The target is the beta-hydroxyacyl-(acyl-carrier-protein) dehydratase FabA/FabZ from Bacteroidota.

Target sequence: MIVAKDAITDFIPHRPPFVMVDNLISATRERFESDFTVTSDNVLVRDGIFQETGLIEHIAQTCAASFGYLDRKAGSEPKIGFIGAVSKVLVTELPPVGGTIRTVVTPLHQLGNIYLVKGESSLDGRILLGCELKIVVSE

Starting nanobody, numbered sequentially along the chain: QLQLVESGGGLVQAGGSLRLSCTASGSILLAGWFRQGPGKEREFVAVINWDSGNTYYVDSVKGRFTISRDNAKNTLYLQMNSLKSEDTAVYYCAALALGSLNKLYWGKGTRVTVSS

Backbone model:
């Protein structure tokens, strides 16, 4: 674990209740890892189930925290990023309140200021959602 | 690219009511209200899921404040009833935009003063 839940807002601008990532477990140029526990008061929960939009936002915030961590480690100013596209979304299961999601993001390609990443969230070894994000970083 | 513009602040007597508005210029995932009282840190007040309409409030305003939105006008509201002097603050709307990676958007704030 490289960033604990109580420090995650040092690496992303999100503030409760807009935060959808708990711990940053690891962040390298090749792999980001995070976790997130779904609480009953989460605004992206419906009928006790964390929704697809919540999982995609959680994957996005995993990327945001990882880029923020890597920028700080390199002594760089934080950069603003946007999601240009979400693609190849496959939902197999949505997690209930009380579930702890584990997420892995694999950066696939970089062309200038554009990053393609693959994200996958799981609960207890079962796949929840996979997708690709095209992230555009402005300077 | 989300712009947020608050309005509706003003002076109101304790026990009175006021309605705040926040007009947005882009697509919203989550929107909410924060406030900062004199000499205090900014604190969460209320949040709404733009699509589902689910809401959540800080305990101190439950039953008195109601957050709502009008999707057609892309506008967030805060209805404040039974106002107390401790509700005196600058109120900020905040939003998480669809397609934003690492930005939380903030309005410039609108001042609410509750007099006794």

All structures and binding outcomes here are computed predictions, and none comes from an experiment.

## Mutant 1: G99Y

If the binder takes on G99Y, its engagement with the target will likely be enhanced. Glycine offers only a main-chain hydrogen bond to the backbone of I83, on a target strand. Tyrosine keeps that bond and lays its ring against target I83 and V86, while binder L96 picks up target F18. The added nonpolar contact seems to outweigh a backbone bond lost between binder L101 and target G81. This mutant becomes the working design.

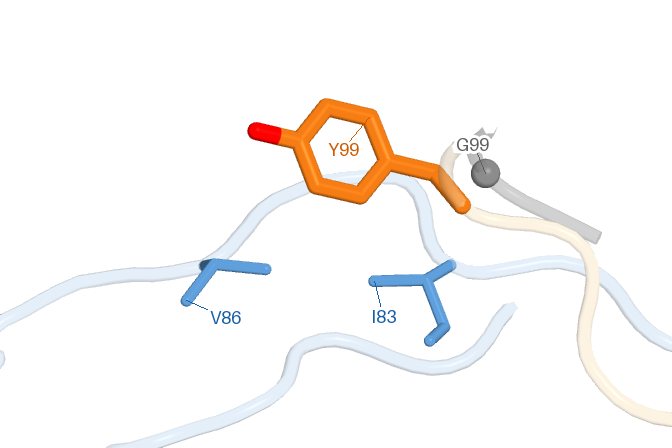
G99Y beside target I83 and V86, with the old residue in gray, the new in orange and the target's residues in blue. Dashes in these pictures mark polar contacts in a single prediction; the description keeps to bonds found in a majority of the models.

## Mutant 2: N54W

Carrying N54W, the binder is expected to attach far less firmly than the working design. The asparagine hydrogen-bonds to the backbone of V45 in a target loop, whereas tryptophan only grazes target V43 and V45. The large ring apparently buries too little to repay the lost bond, so N54 stays.

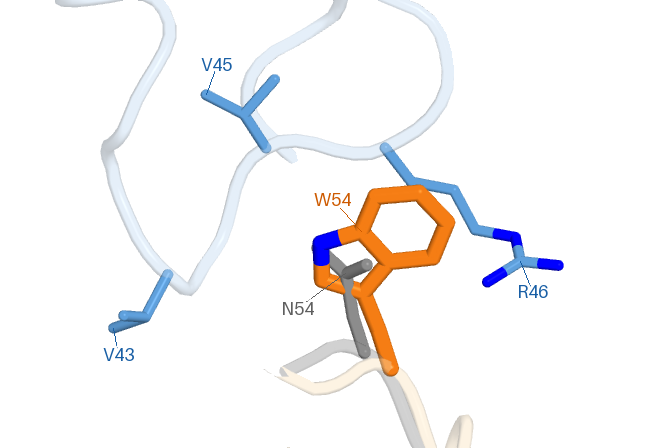
N54W with target V43, V45 and R46.

## Mutant 3: N49F

N49F, compared with the working design, is predicted to reduce affinity sharply. Binder N49 holds the same target loop through a hydrogen bond to the backbone of V43. A phenyl ring cannot make that bond, which is a plausible cause, although the mutant cannot be placed reliably enough to check. It is dropped.

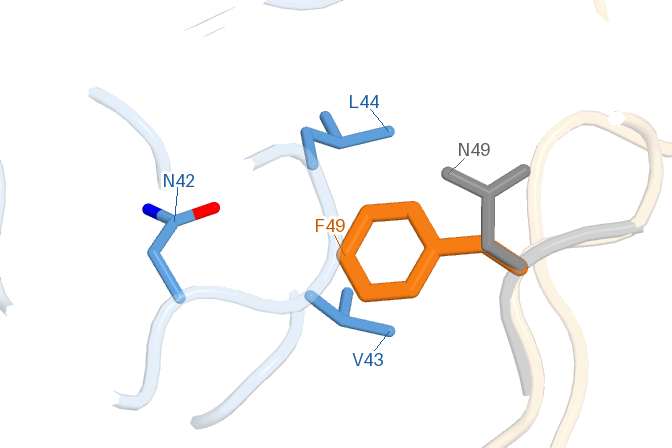
N49F overlaid on the earlier design's pose, with target N42, V43 and L44.

## Mutant 4: L104Y

Upon L104Y, the complex is predicted to form much less readily. The leucine rests against target loop residues H14 and F18, and with tyrosine no dependable binding mode emerges. A longer, rigid side chain with a polar tip may fit poorly against those two rings. The working design keeps L104.

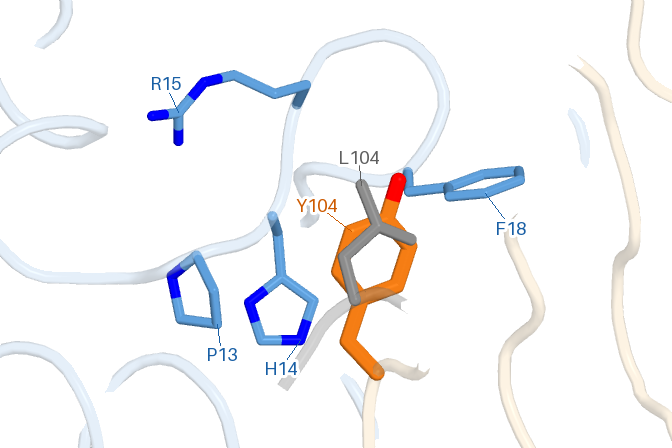
L104Y near target P13, H14, R15 and F18.

## Mutant 5: L96Y

What is modeled here is L96Y, and it appears to impair binding severely. Binder L96 lies against both F18 and the helix residue E57 of the target. The mutant's position on the target is uncertain, so I can only suggest that this space is too tight for a broad aromatic ring. The mutation is set aside.

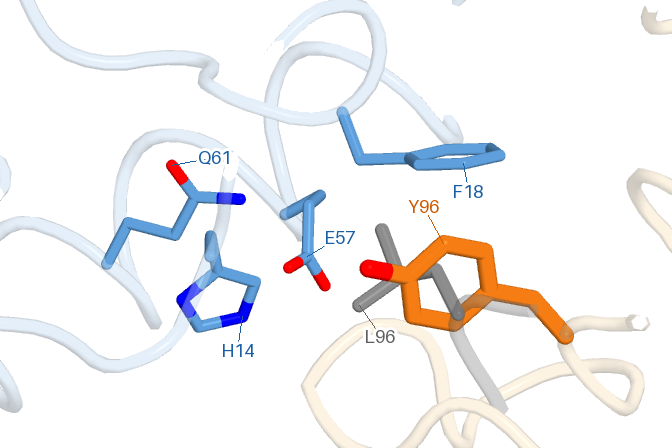
L96Y among target H14, F18, E57 and Q61.

## Mutant 6: N102L

If the binder takes on N102L, its engagement will likely be greatly impaired. The asparagine hydrogen-bonds to the target backbone at K79 and G81 and leans on I80. Leucine touches target A64 and G81 but supplies neither bond. Across the interface, binder N54 also loses its bond to target V45, though binder Y56 gains target V43. Nonpolar contact seems a poor exchange for these polar anchors, and N102 is retained.

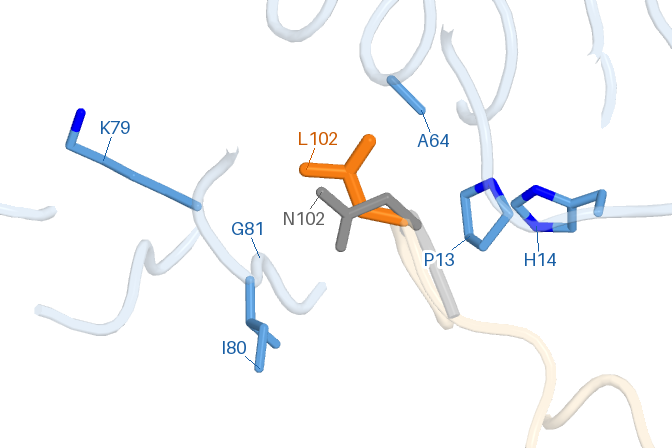
N102L with target P13, H14, A64, K79, I80 and G81.

## Mutant 7: L29V

Carrying L29V, the binder is predicted to hold the target much less firmly. In the working design, L29 spans target L44 and E57. Valine is shorter and branches next to the backbone, so it may fall short of them or strain its own loop, but there is no trustworthy model of the complex to decide between these. Leucine stays.

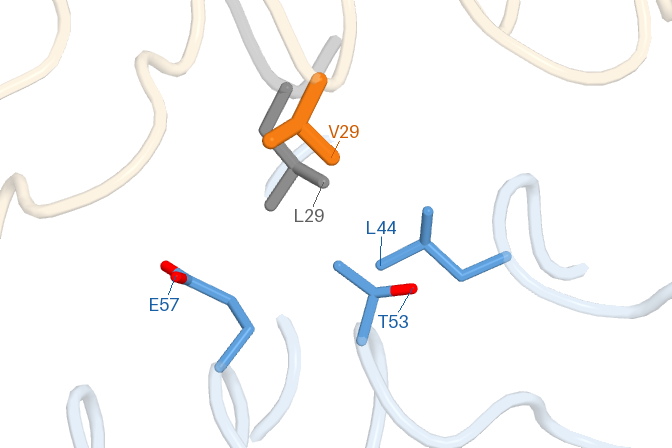
L29V beside target L44, T53 and E57.

## Mutant 8: L101E and L104S

L101E with L104S, compared with the working design, is predicted to reduce affinity drastically. Binder L101 fills a hydrophobic pocket between a target helix (A60, A64, F67) and strands (G81, F82, I83, I135), while L104 covers target H14 and F18. The double mutant finds no convincing placement. Burying a carboxylate and shrinking a leucine to serine could each be costly, and their shares cannot be separated. Neither is kept.

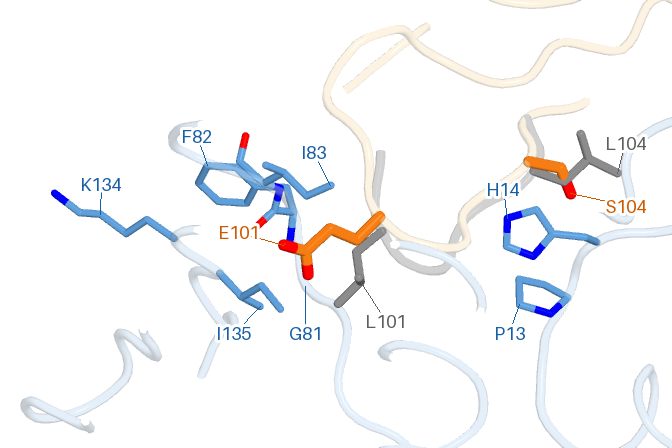
L101E and L104S overlaid on the earlier design's pose, with target P13, H14, G81, F82, I83, K134 and I135.

## Mutant 9: A31R and L104Y

With A31R and L104Y, the complex is expected to form far less readily. Binder A31 only brushes target F18, and arginine finds no lasting partner. At 104, tyrosine gives up the leucine's contact with target H14 and scarcely reaches F18.

The whole binder shifts. Its S52, Y56 and L98 gain target R46, P17 and L44 respectively, while its L29, F34 and V47 lose target E57, F18 and P17. Since L104Y already fares badly alone, we learn only that A31R does not rescue it. Both are discarded.

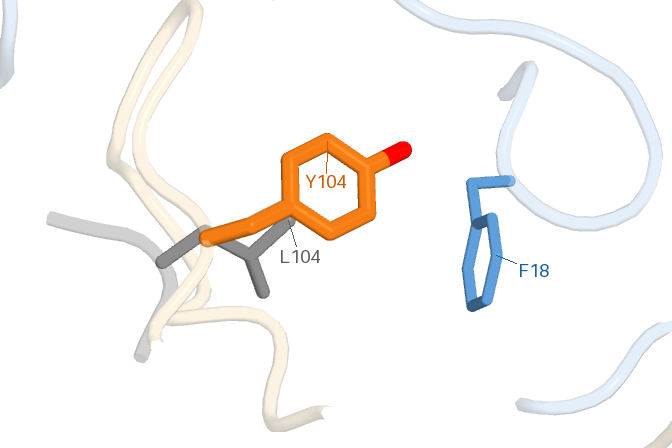
L104Y and target F18, with the old binder overlaid on the new pose.

## Mutant 10: K103A

The mutation modeled here is K103A, and it appears to enhance binding. Lysine and alanine alike only skim target P13 and H14, so the local contacts do not explain the gain. Farther away, binder Y56 adds a hydrogen bond to the backbone of target S40 and a contact with V43, perhaps reflecting a small adjustment in seating. K103A joins G99Y in the working design.

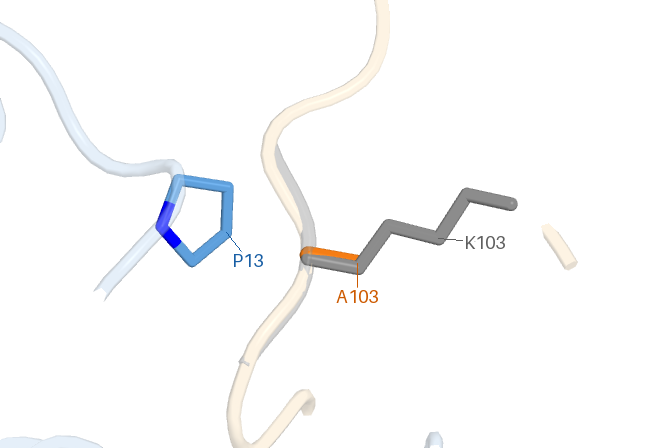
K103A next to target P13.

## Mutant 11: S100A

If the binder takes on S100A, its engagement will likely be strongly impaired. Serine makes only glancing contact with target I83, and alanine is similarly marginal against target E57, A60 and I83. Target A64 switches partners, from binder L101 to N102. Removing the hydroxyl may alter how this loop sits in the present background, but such small changes hardly account for so large a loss. The working design is unchanged.

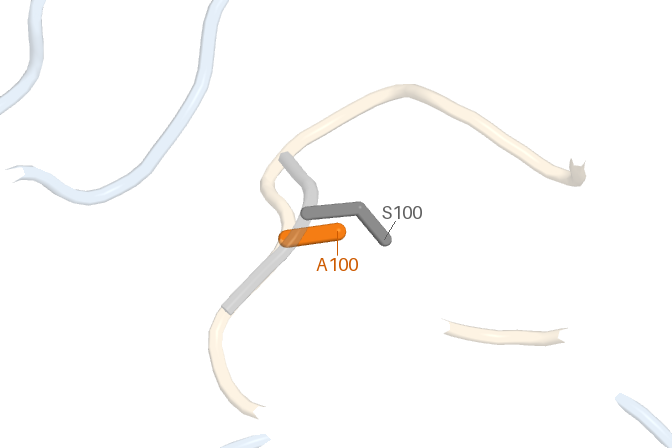
S100A, with no target residue near enough to be drawn.

## Mutant 12: G53P and S100A

Carrying G53P and S100A, the binder is expected to attach less firmly. Position 53 has no consistent target contact as either glycine or proline. A100 grazes target E57 as well as I83, and binder N102 again picks up target A64. The loss is milder than with S100A alone, so proline may compensate in part, conceivably by stiffening its own loop. The pair is not carried forward.

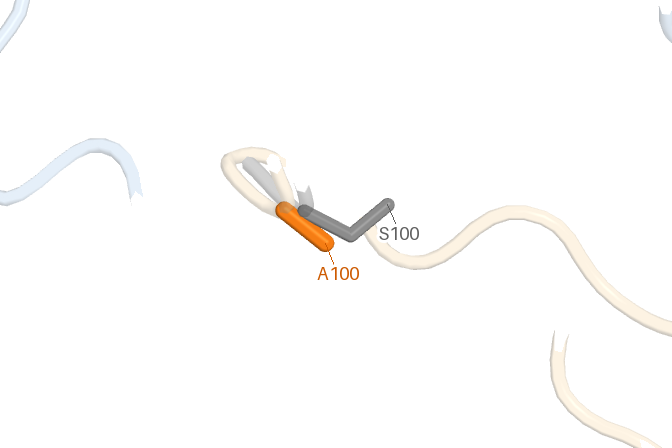
S100A in the double mutant, with no target residue within drawing distance.

## Mutant 13: L29R

L29R, compared with the working design, is predicted to reduce affinity. Arginine replaces the leucine's contact with target E57 by a salt bridge. However, binder L30 comes away from target V43 and L44, and binder N49 loses its bond to the V43 backbone. New contacts from binder N49 and L104, to target L44 and P13 respectively, apparently do not make up for this. Pairing the charge from here seems to loosen the hold on the neighboring target loop, so L29 remains.

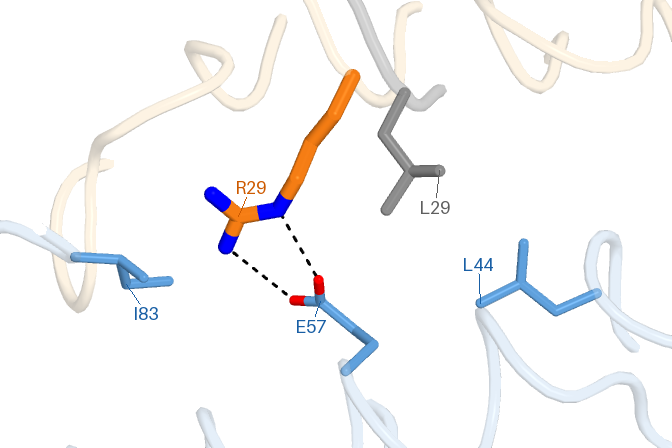
L29R with target L44, E57 and I83.

## Mutant 14: L96Y

Upon L96Y, now in the design that carries K103A, the complex is again predicted to form much less readily. Where leucine nestles against target F18 and E57, tyrosine once more leaves the binding mode unresolved. The same result in both backgrounds supports the idea that the ring fits poorly here, and it is rejected.

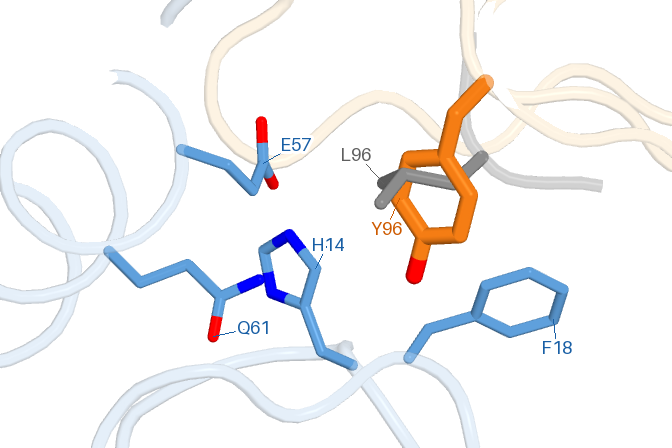
L96Y with target H14, F18, E57 and Q61.

## Mutant 15: L96K and S100A

What is modeled here is L96K with S100A, and the pair appears to enhance binding. Lysine's slender, flexible chain preserves the leucine's contacts with target F18 and E57, and its amino group adds a salt bridge to E57. A100, peripheral like the serine before it, lightly touches target G81, F82 and I83. The gain comes although binder Y56 lets go of target S40 and V43, and binder Y99 of target V86.

S100A alone does much worse in this same background, which points to L96K as the source of the improvement. Lysine is not tried alone, so whether alanine helps or hinders beside it is unknown. Both are kept.

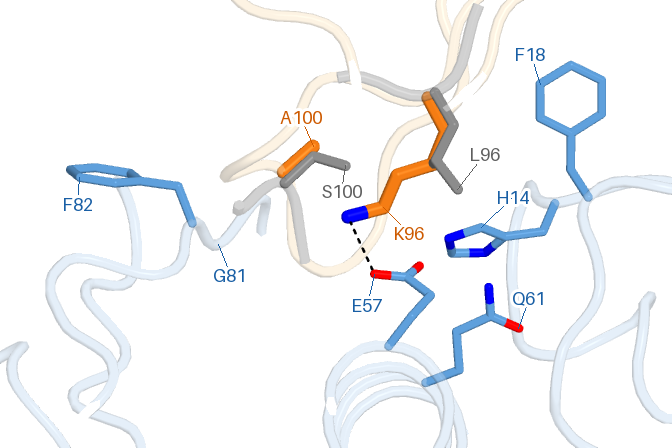
L96K and S100A with target H14, F18, E57, Q61, G81 and F82.

## The final design

The best design overall carries L96K, G99Y, S100A and K103A. It is predicted to bind far better than the starting nanobody, and its interface is modeled with confidence.

Final sequence: QLQLVESGGGLVQAGGSLRLSCTASGSILLAGWFRQGPGKEREFVAVINWDSGNTYYVDSVKGRFTISRDNAKNTLYLQMNSLKSEDTAVYYCAAKALYALNALYWGKGTRVTVSS

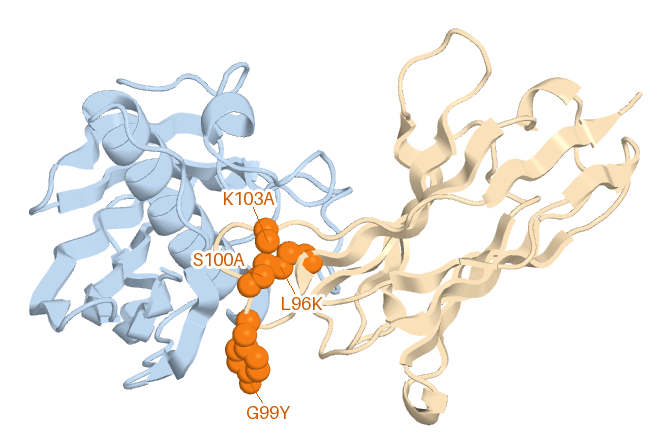
The final complex, with the target in pale blue, the binder in pale orange and the side chains that differ from the start as orange spheres.

## What this target wants from a binder

The predictions favor nonpolar cover over two target surfaces. Binder L101 occupies the pocket between helix and strands, with an aromatic residue at 99 lying against target I83, and both pair their backbones with that strand. Binder L30, F34, F44, V47 and L104 together cover the target loops bearing H14, P17, F18, V43 and L44.

Where the target offers backbone, small amides are favored: binder N49 and N54 at target V43 and V45, and binder N102 at target K79 and G81. Binder Y56 adds a hydrogen bond to target D41. The charge of target E57 is best met by lysine at 96, with leucine left at 29.

The predictions disfavor trading those asparagines for hydrophobic residues, putting tyrosine at 96 or 104, putting valine or arginine at 29, and making 101 and 104 polar together. Alanine is preferred to lysine at 103 for reasons the contacts leave unclear, while alanine at 100 comes out ahead only alongside K96. A new salt bridge appears to pay when the nearby packing and asparagine anchors survive it.